Designing a minibinder against a Bacteroidales winged helix-turn-helix domain-containing protein

Target sequence: MSVNAEVEIGSNAGRVWSLLNEEGTKSVKEIIKRTKFSELEIYLSVGWLAREGKLNFEEQNNEMYLSLK

Starting binder sequence: MRERRRRRRRRRLLLRIIQILAKPLQNTKLSPRKRLQLFIALVLLLKEYLEELEEEGDDEDPDDEIIIREVFEVLAEFMKGNPEAAEVYREVFS

Predicted structure:
Amino acid sequence: MSVNAEVEIGSNAGRVWSLLNEEGTKSVKEIIKRTKFSELEIYLSVGWLAREGKLNFEEQNNEMYLSLK
Amino acid sequence: MRERRRRRRRRRLLLRIIQILAKPLQNTKLSPRKRLQLFIALVLLLKEYLEELEEEGDDEDPDDEIIIREVFEVLAEFMKGNPEAAEVYREVFS
């Protein structure tokens, strides 16, 4: 198993974390626009942060809104 | 009481992400590297989800159980064609 695959996800997750830290609650759509990451990359990053226990979320109309704990 | 609600909320987030990521894993237009990356992420998310469920001692919602079972079936199918993926699965769930 390549350690580099986990490092790549963690690095992208750090960019998402920084955005939420600086700007507050955002929907996934807003995070895509702000980071220019693909939707897939955003959900991978969000999964990483969720595993670390760093996120609060609310889902409305099938849209996920994320904030830091 | 507040901590139980936070842990349930986290578990709901994990499940939602697992559902979302399982779909593109089946997409053969993605590169083999990307599909393996997705597989690894799903395995790790599933492990975390199941650990949270066990720690809380909560009964799993029958609908959620079906979702998790279907995701495991998707992972099993992927592993048939990918020995590296099977090795990762065994390492994570050992």

Every structure and binding effect described here was computed, not measured.

Round 1. We began with p.Leu45Ala, in the binder's second helix, where leucine rested against the target's Gly47 and Arg51. The variant was predicted to associate far less readily than the starting design, which remained the incumbent. No reliable bound arrangement emerged. Glycine has no side chain, so alanine probably left a gap that leucine had filled.

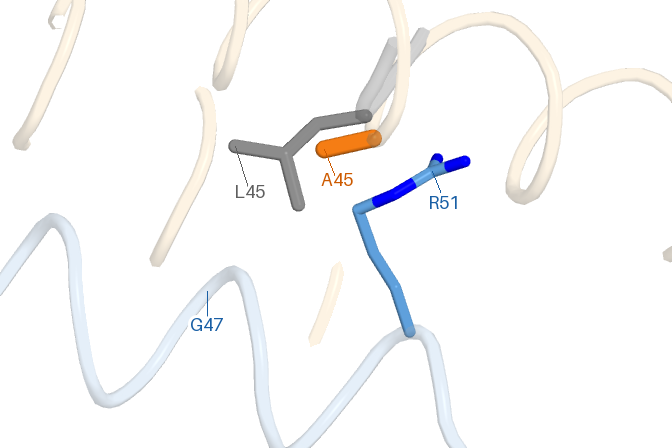
The p.Leu45Ala swap beside target Gly47 and Arg51, with the old side chain gray, the new one orange and target residues blue. Throughout, dashed lines are the polar contacts of just the one model drawn; some don't hold up in repeat predictions, and the text doesn't count them.

Round 2. Next came p.Arg10Gln, in the first helix, where arginine hydrogen-bonded to the target backbone at Ala50 and Arg51. With this swap, the target was predicted to be held more tightly, and the variant became the incumbent. Glutamine kept only the Ala50 bond, but shedding a positive charge near the target's Arg51 and Lys69 may have eased repulsion.

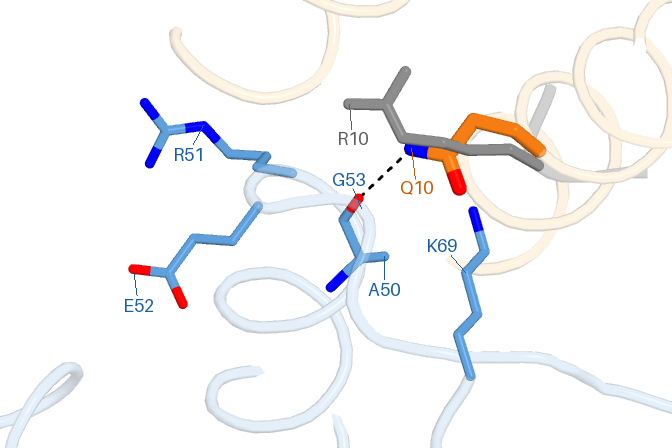
The p.Arg10Gln swap with target Ala50, Arg51 and Lys69.

Round 3. The swap p.Ile17Glu replaced a first-helix residue that lay against the target's Val46 and Gly47. Computed binding went down sharply, and the incumbent stayed. The complex could not be modelled with confidence, plausibly because burying a carboxylate against a nonpolar surface costs it its water.

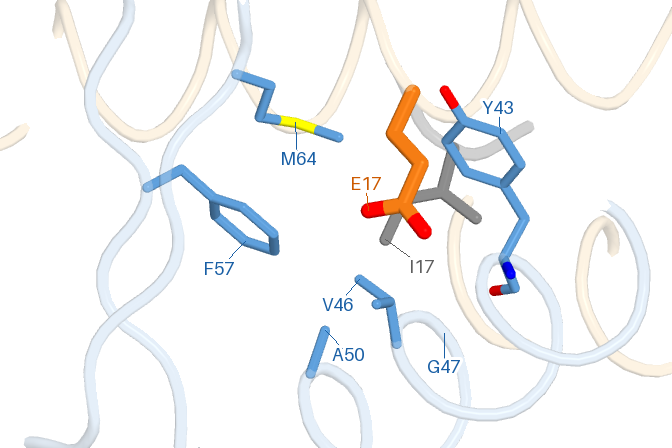
The p.Ile17Glu swap among target Tyr43, Val46 and Gly47.

Round 4. In the second helix, p.Leu44Gly removed a side chain touching the target's Met1 and Arg51. The predicted effect was strongly unfavorable, and the swap was dropped. There was no dependable docking to inspect, but glycine may have both erased the packing and loosened the helix.

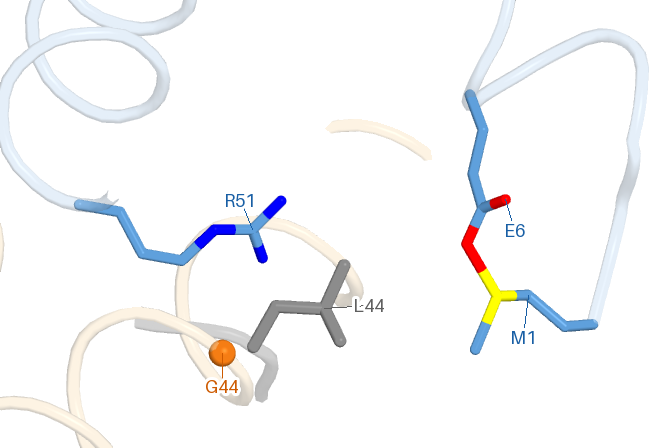
The p.Leu44Gly swap with target Met1, Glu6 and Arg51.

Round 5. The pair p.Arg6Gln+p.Leu21Ile altered the first helix. Arg6 lay against the target's like-charged Lys69, while Leu21 contacted its Tyr43 and Leu44. This variant was expected to associate far less readily than the incumbent and was discarded. Gln6 only grazed Lys69, Ile21 kept both partners, and binder Gln37 gained a hydrogen bond to target Glu8. These contacts did not explain the loss, and neither swap was tested alone.

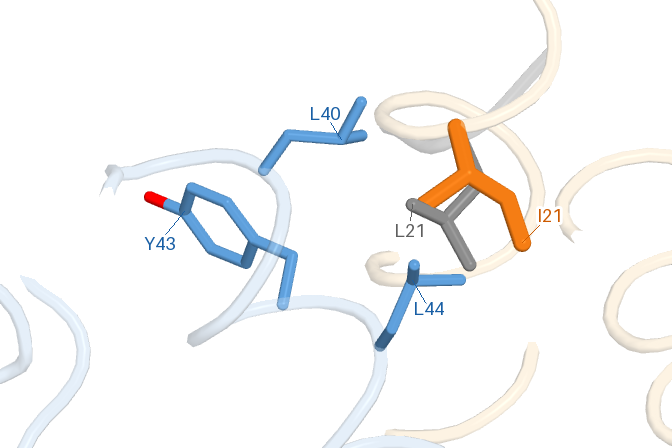
The p.Leu21Ile swap with target Leu40, Tyr43 and Leu44.

Round 6. Another pair, p.Arg16Lys+p.Arg33Tyr, spanned both helices. Arg16 formed a salt bridge with the target's Glu59 and touched Met64, while Arg33 formed one with Glu8. The modelled grip tightened, and both swaps entered the incumbent. Lys16 preserved the bridge and the Met64 contact. Tyr33 leaned on Ala5 and hydrogen-bonded to its backbone and to Glu8, while binder Gln37 also picked up Ala5 and Glu8. That richer network may have helped, though the credit belonged to the pair.

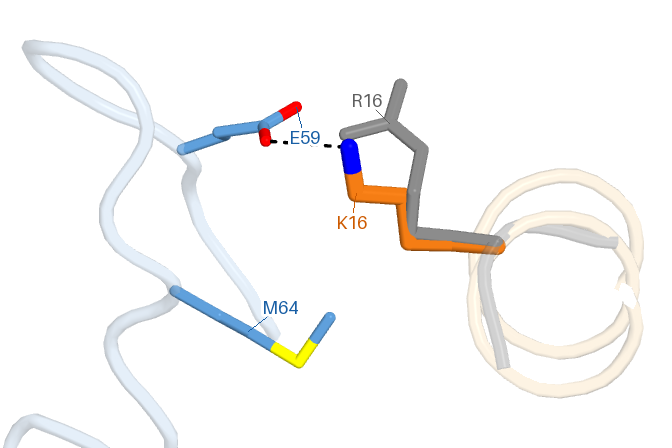
The p.Arg16Lys swap with target Glu59 and Met64.

Round 7. With p.Tyr33Glu we revisited the tyrosine that engaged the target's Ala5 and Glu8. Predicted binding fell steeply, so tyrosine stayed. Glutamate found no lasting partner, binder Gln37 lost its hydrogen bonds to Ala5 and Glu8, and binder Pro24 left target Leu40. Losing the ring and setting a negative charge near Glu8 probably unsettled this region.

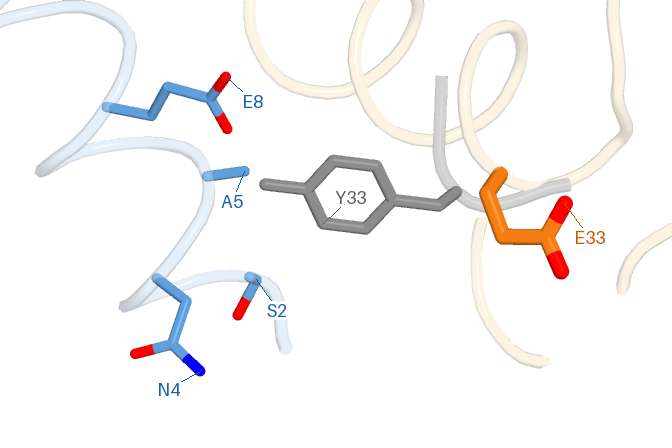
The p.Tyr33Glu swap with target Asn4, Ala5 and Glu8.

Round 8. One position along, p.Lys34Leu changed a lysine lying against the target's Leu40. The effect was computed to be highly unfavorable, and the incumbent stood. No trustworthy complex emerged, leaving the cause uncertain. Lysine may have suited this spot by offering a greasy stem to Leu40 and a positive tip near the target's Glu8 and Glu41.

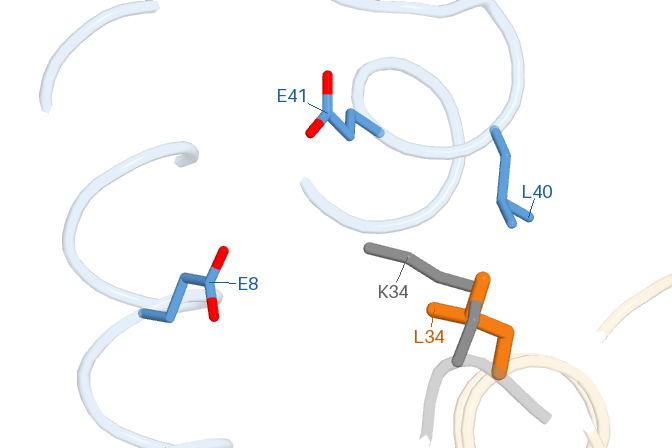
The p.Lys34Leu swap with target Glu8, Leu40 and Glu41.

Round 9. Back in the first helix, p.Arg9Lys exchanged an arginine that by then only brushed the target's Phe57. The variant was predicted to associate much less readily and was set aside. Lysine kept the charge and made glancing contact with Phe57 and Glu58, so the contacts offered no clear explanation.

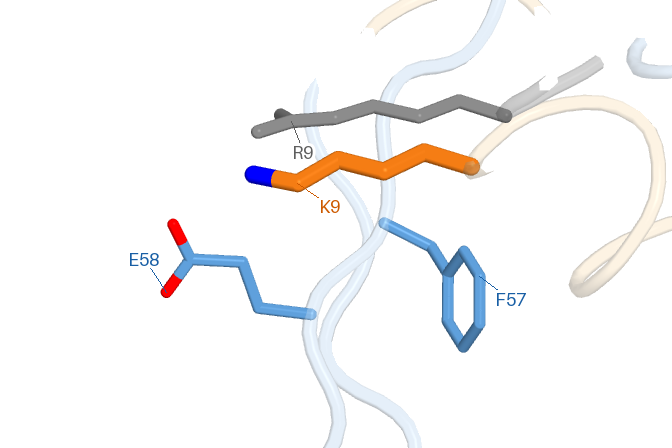
The p.Arg9Lys swap with target Phe57 and Glu58.

Round 10. The swap p.Gln10Tyr replaced the glutamine hydrogen-bonded to the target's Ala50 backbone. The expected hold became far weaker, and glutamine was retained. Tyrosine kept that bond, but binder Arg12 lost target Phe57, and binder Leu13 lost Ala50 and Leu55. The bulky ring may have nudged the first helix off its seat.

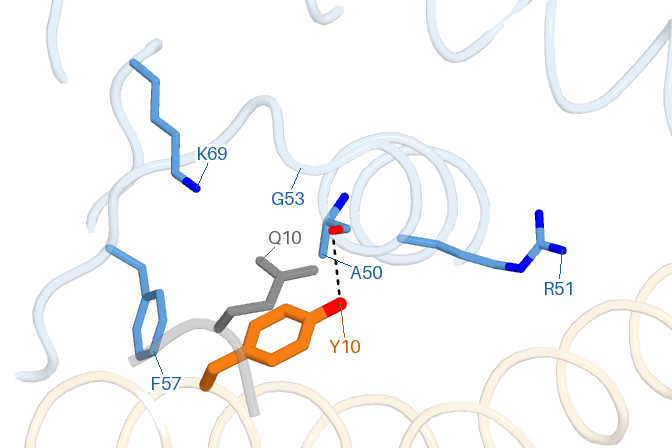
The p.Gln10Tyr swap with target Ala50, Arg51 and Phe57.

Round 11. With p.Leu45Phe we returned to the leucine facing the target's Gly47 and Arg51. Computed binding went up, giving us a new incumbent. Phenylalanine kept both contacts and reached Trp48, while binder Ile17 gained target Tyr43. Binder Gln10 switched its hydrogen bond from Ala50 to Lys69, and binder Leu14 lost Ala50. Together with the alanine result, this suggested that the surface over Gly47 rewarded a large hydrophobic side chain.

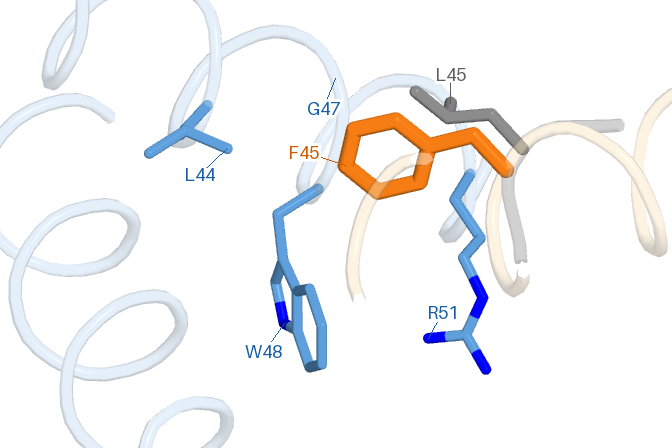
The p.Leu45Phe swap with target Gly47, Trp48 and Arg51.

Round 12. Then p.Tyr33Trp changed the ring that rested on the target's Ala5 and hydrogen-bonded to Glu8. The prediction was strongly unfavorable, and tyrosine stayed. Tryptophan touched Val3, Asn4 and Ala5 but made no bond to Glu8. The binder also lost Gln37's bond to Ala5, Leu13's contact with Met64 and Ile40's with Glu6. Aromatic bulk alone seemed insufficient, and tyrosine's fit and hydroxyl probably both mattered.

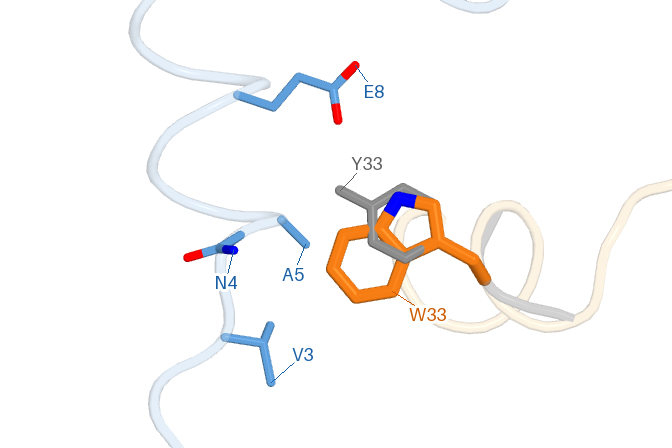
The p.Tyr33Trp swap with target Val3, Asn4, Ala5 and Glu8.

Round 13. In the second helix, p.Glu48Arg reversed the charge of a residue touching the target's Arg51. The variant was predicted to associate about as readily as the incumbent, which we kept. Arginine still lay against Arg51, though binder Leu44 lost target Glu6. The contact apparently depended little on charge, consistent with glutamate having formed no salt bridge there.

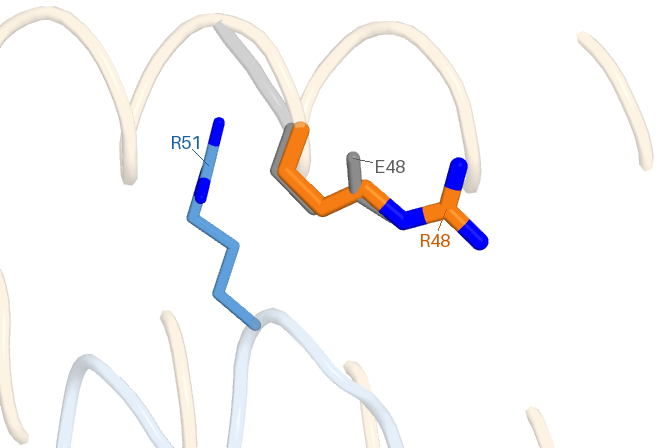
The p.Glu48Arg swap beside target Arg51.

Round 14. The swap p.Ile17Val shortened a side chain that by then contacted the target's Tyr43, Val46, Gly47 and Met64. The target was expected to be held about equally tightly, so isoleucine remained. Valine retained only Gly47. Set beside the glutamate result, this suggested that being nonpolar mattered more here than reaching every neighbor.

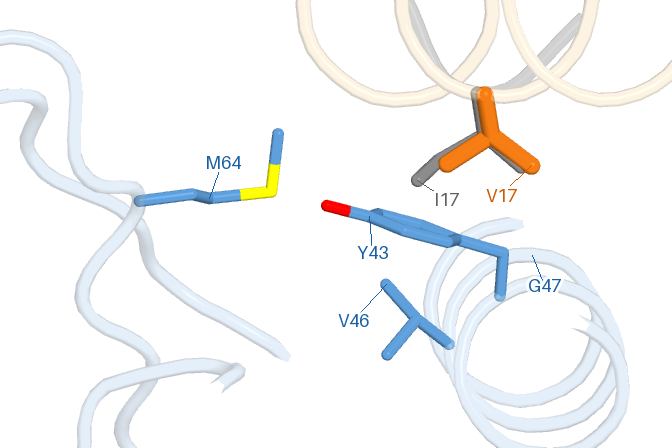
The p.Ile17Val swap among target Tyr43, Val46, Gly47 and Met64.

Round 15. With p.Gln37Lys we altered a second-helix glutamine that touched the target's Ala5 and Ile9 and hydrogen-bonded to the Ala5 backbone. Predicted binding stayed roughly flat, and the incumbent was unchanged. Lysine kept the packing and traded the hydrogen bond for salt bridges with Glu8 and Glu41, while binder Ile40 lost target Glu6. The gains and losses may have cancelled out.

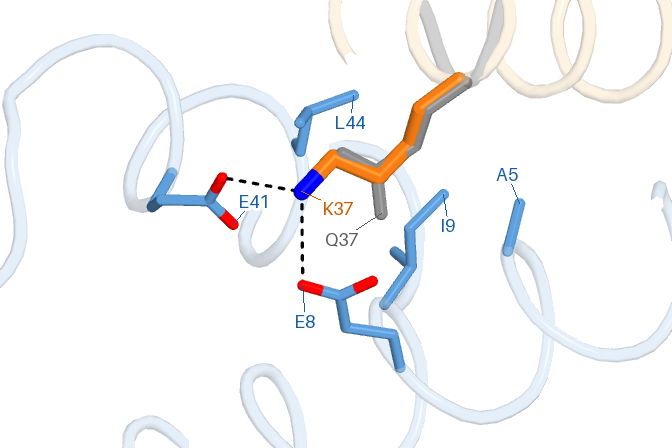
The p.Gln37Lys swap with target Ala5, Glu8, Ile9 and Glu41.

Round 16. The swap p.Leu38Ile moved the branch point of a second-helix side chain resting on the target's Leu40. Its computed effect was about neutral, and it was not adopted. Isoleucine kept that contact, so either shape seemed to serve. Elsewhere, binder Glu84 gained a hydrogen bond to the target's Ser2 backbone, while binder Leu21 and Ile40 lost Tyr43 and Glu6, respectively.

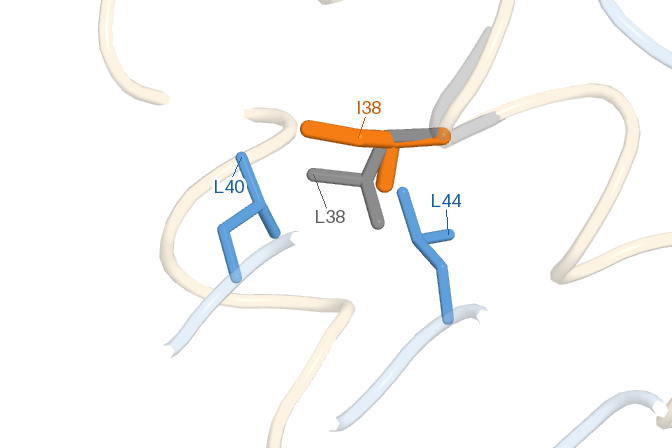
The p.Leu38Ile swap with target Leu40 and Leu44.

The best design was the incumbent from round 11, carrying p.Arg10Gln+p.Arg16Lys+p.Arg33Tyr+p.Leu45Phe. It was predicted to bind far better than the start, with a confidently modelled interface.

Final binder sequence: MRERRRRRRQRRLLLKIIQILAKPLQNTKLSPYKRLQLFIALVLFLKEYLEELEEEGDDEDPDDEIIIREVFEVLAEFMKGNPEAAEVYREVFS

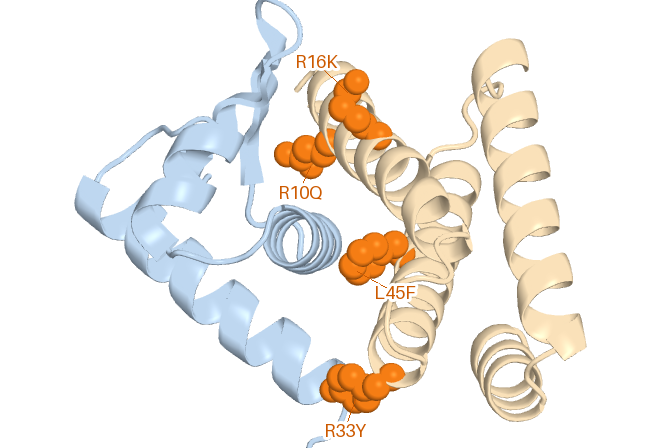
The final complex, with the target pale blue, the binder pale orange and side chains that differ from the start as orange spheres.

What, then, did this target want? The predictions favored a hydrophobic face across two binder helices. In the first, Leu13, Ile17, Ile20 and Leu21 covered the target's surface from Tyr43 to Ala50 and its strand residues Leu55, Phe57, Met64 and Leu66. In the second, Leu44 and a large hydrophobe at 45, best as phenylalanine, met the target's Trp48 and Arg51. Around that core, they favored a neutral, modestly sized glutamine at binder position 10, and tyrosine at 33 facing target Ala5 and Glu8, adopted together with a lysine at 16 that bridged to Glu59. Binder positions 37, 38 and 48 tolerated the alternatives tried, as did 17 with valine.

The predictions argued against stripping back binder positions 44 or 45, placing glutamate at 17 or 33, and putting tyrosine at 10 or tryptophan at 33. They also favored keeping Arg9 and Lys34 and avoiding p.Arg6Gln+p.Leu21Ile, although the reasons there remained unclear.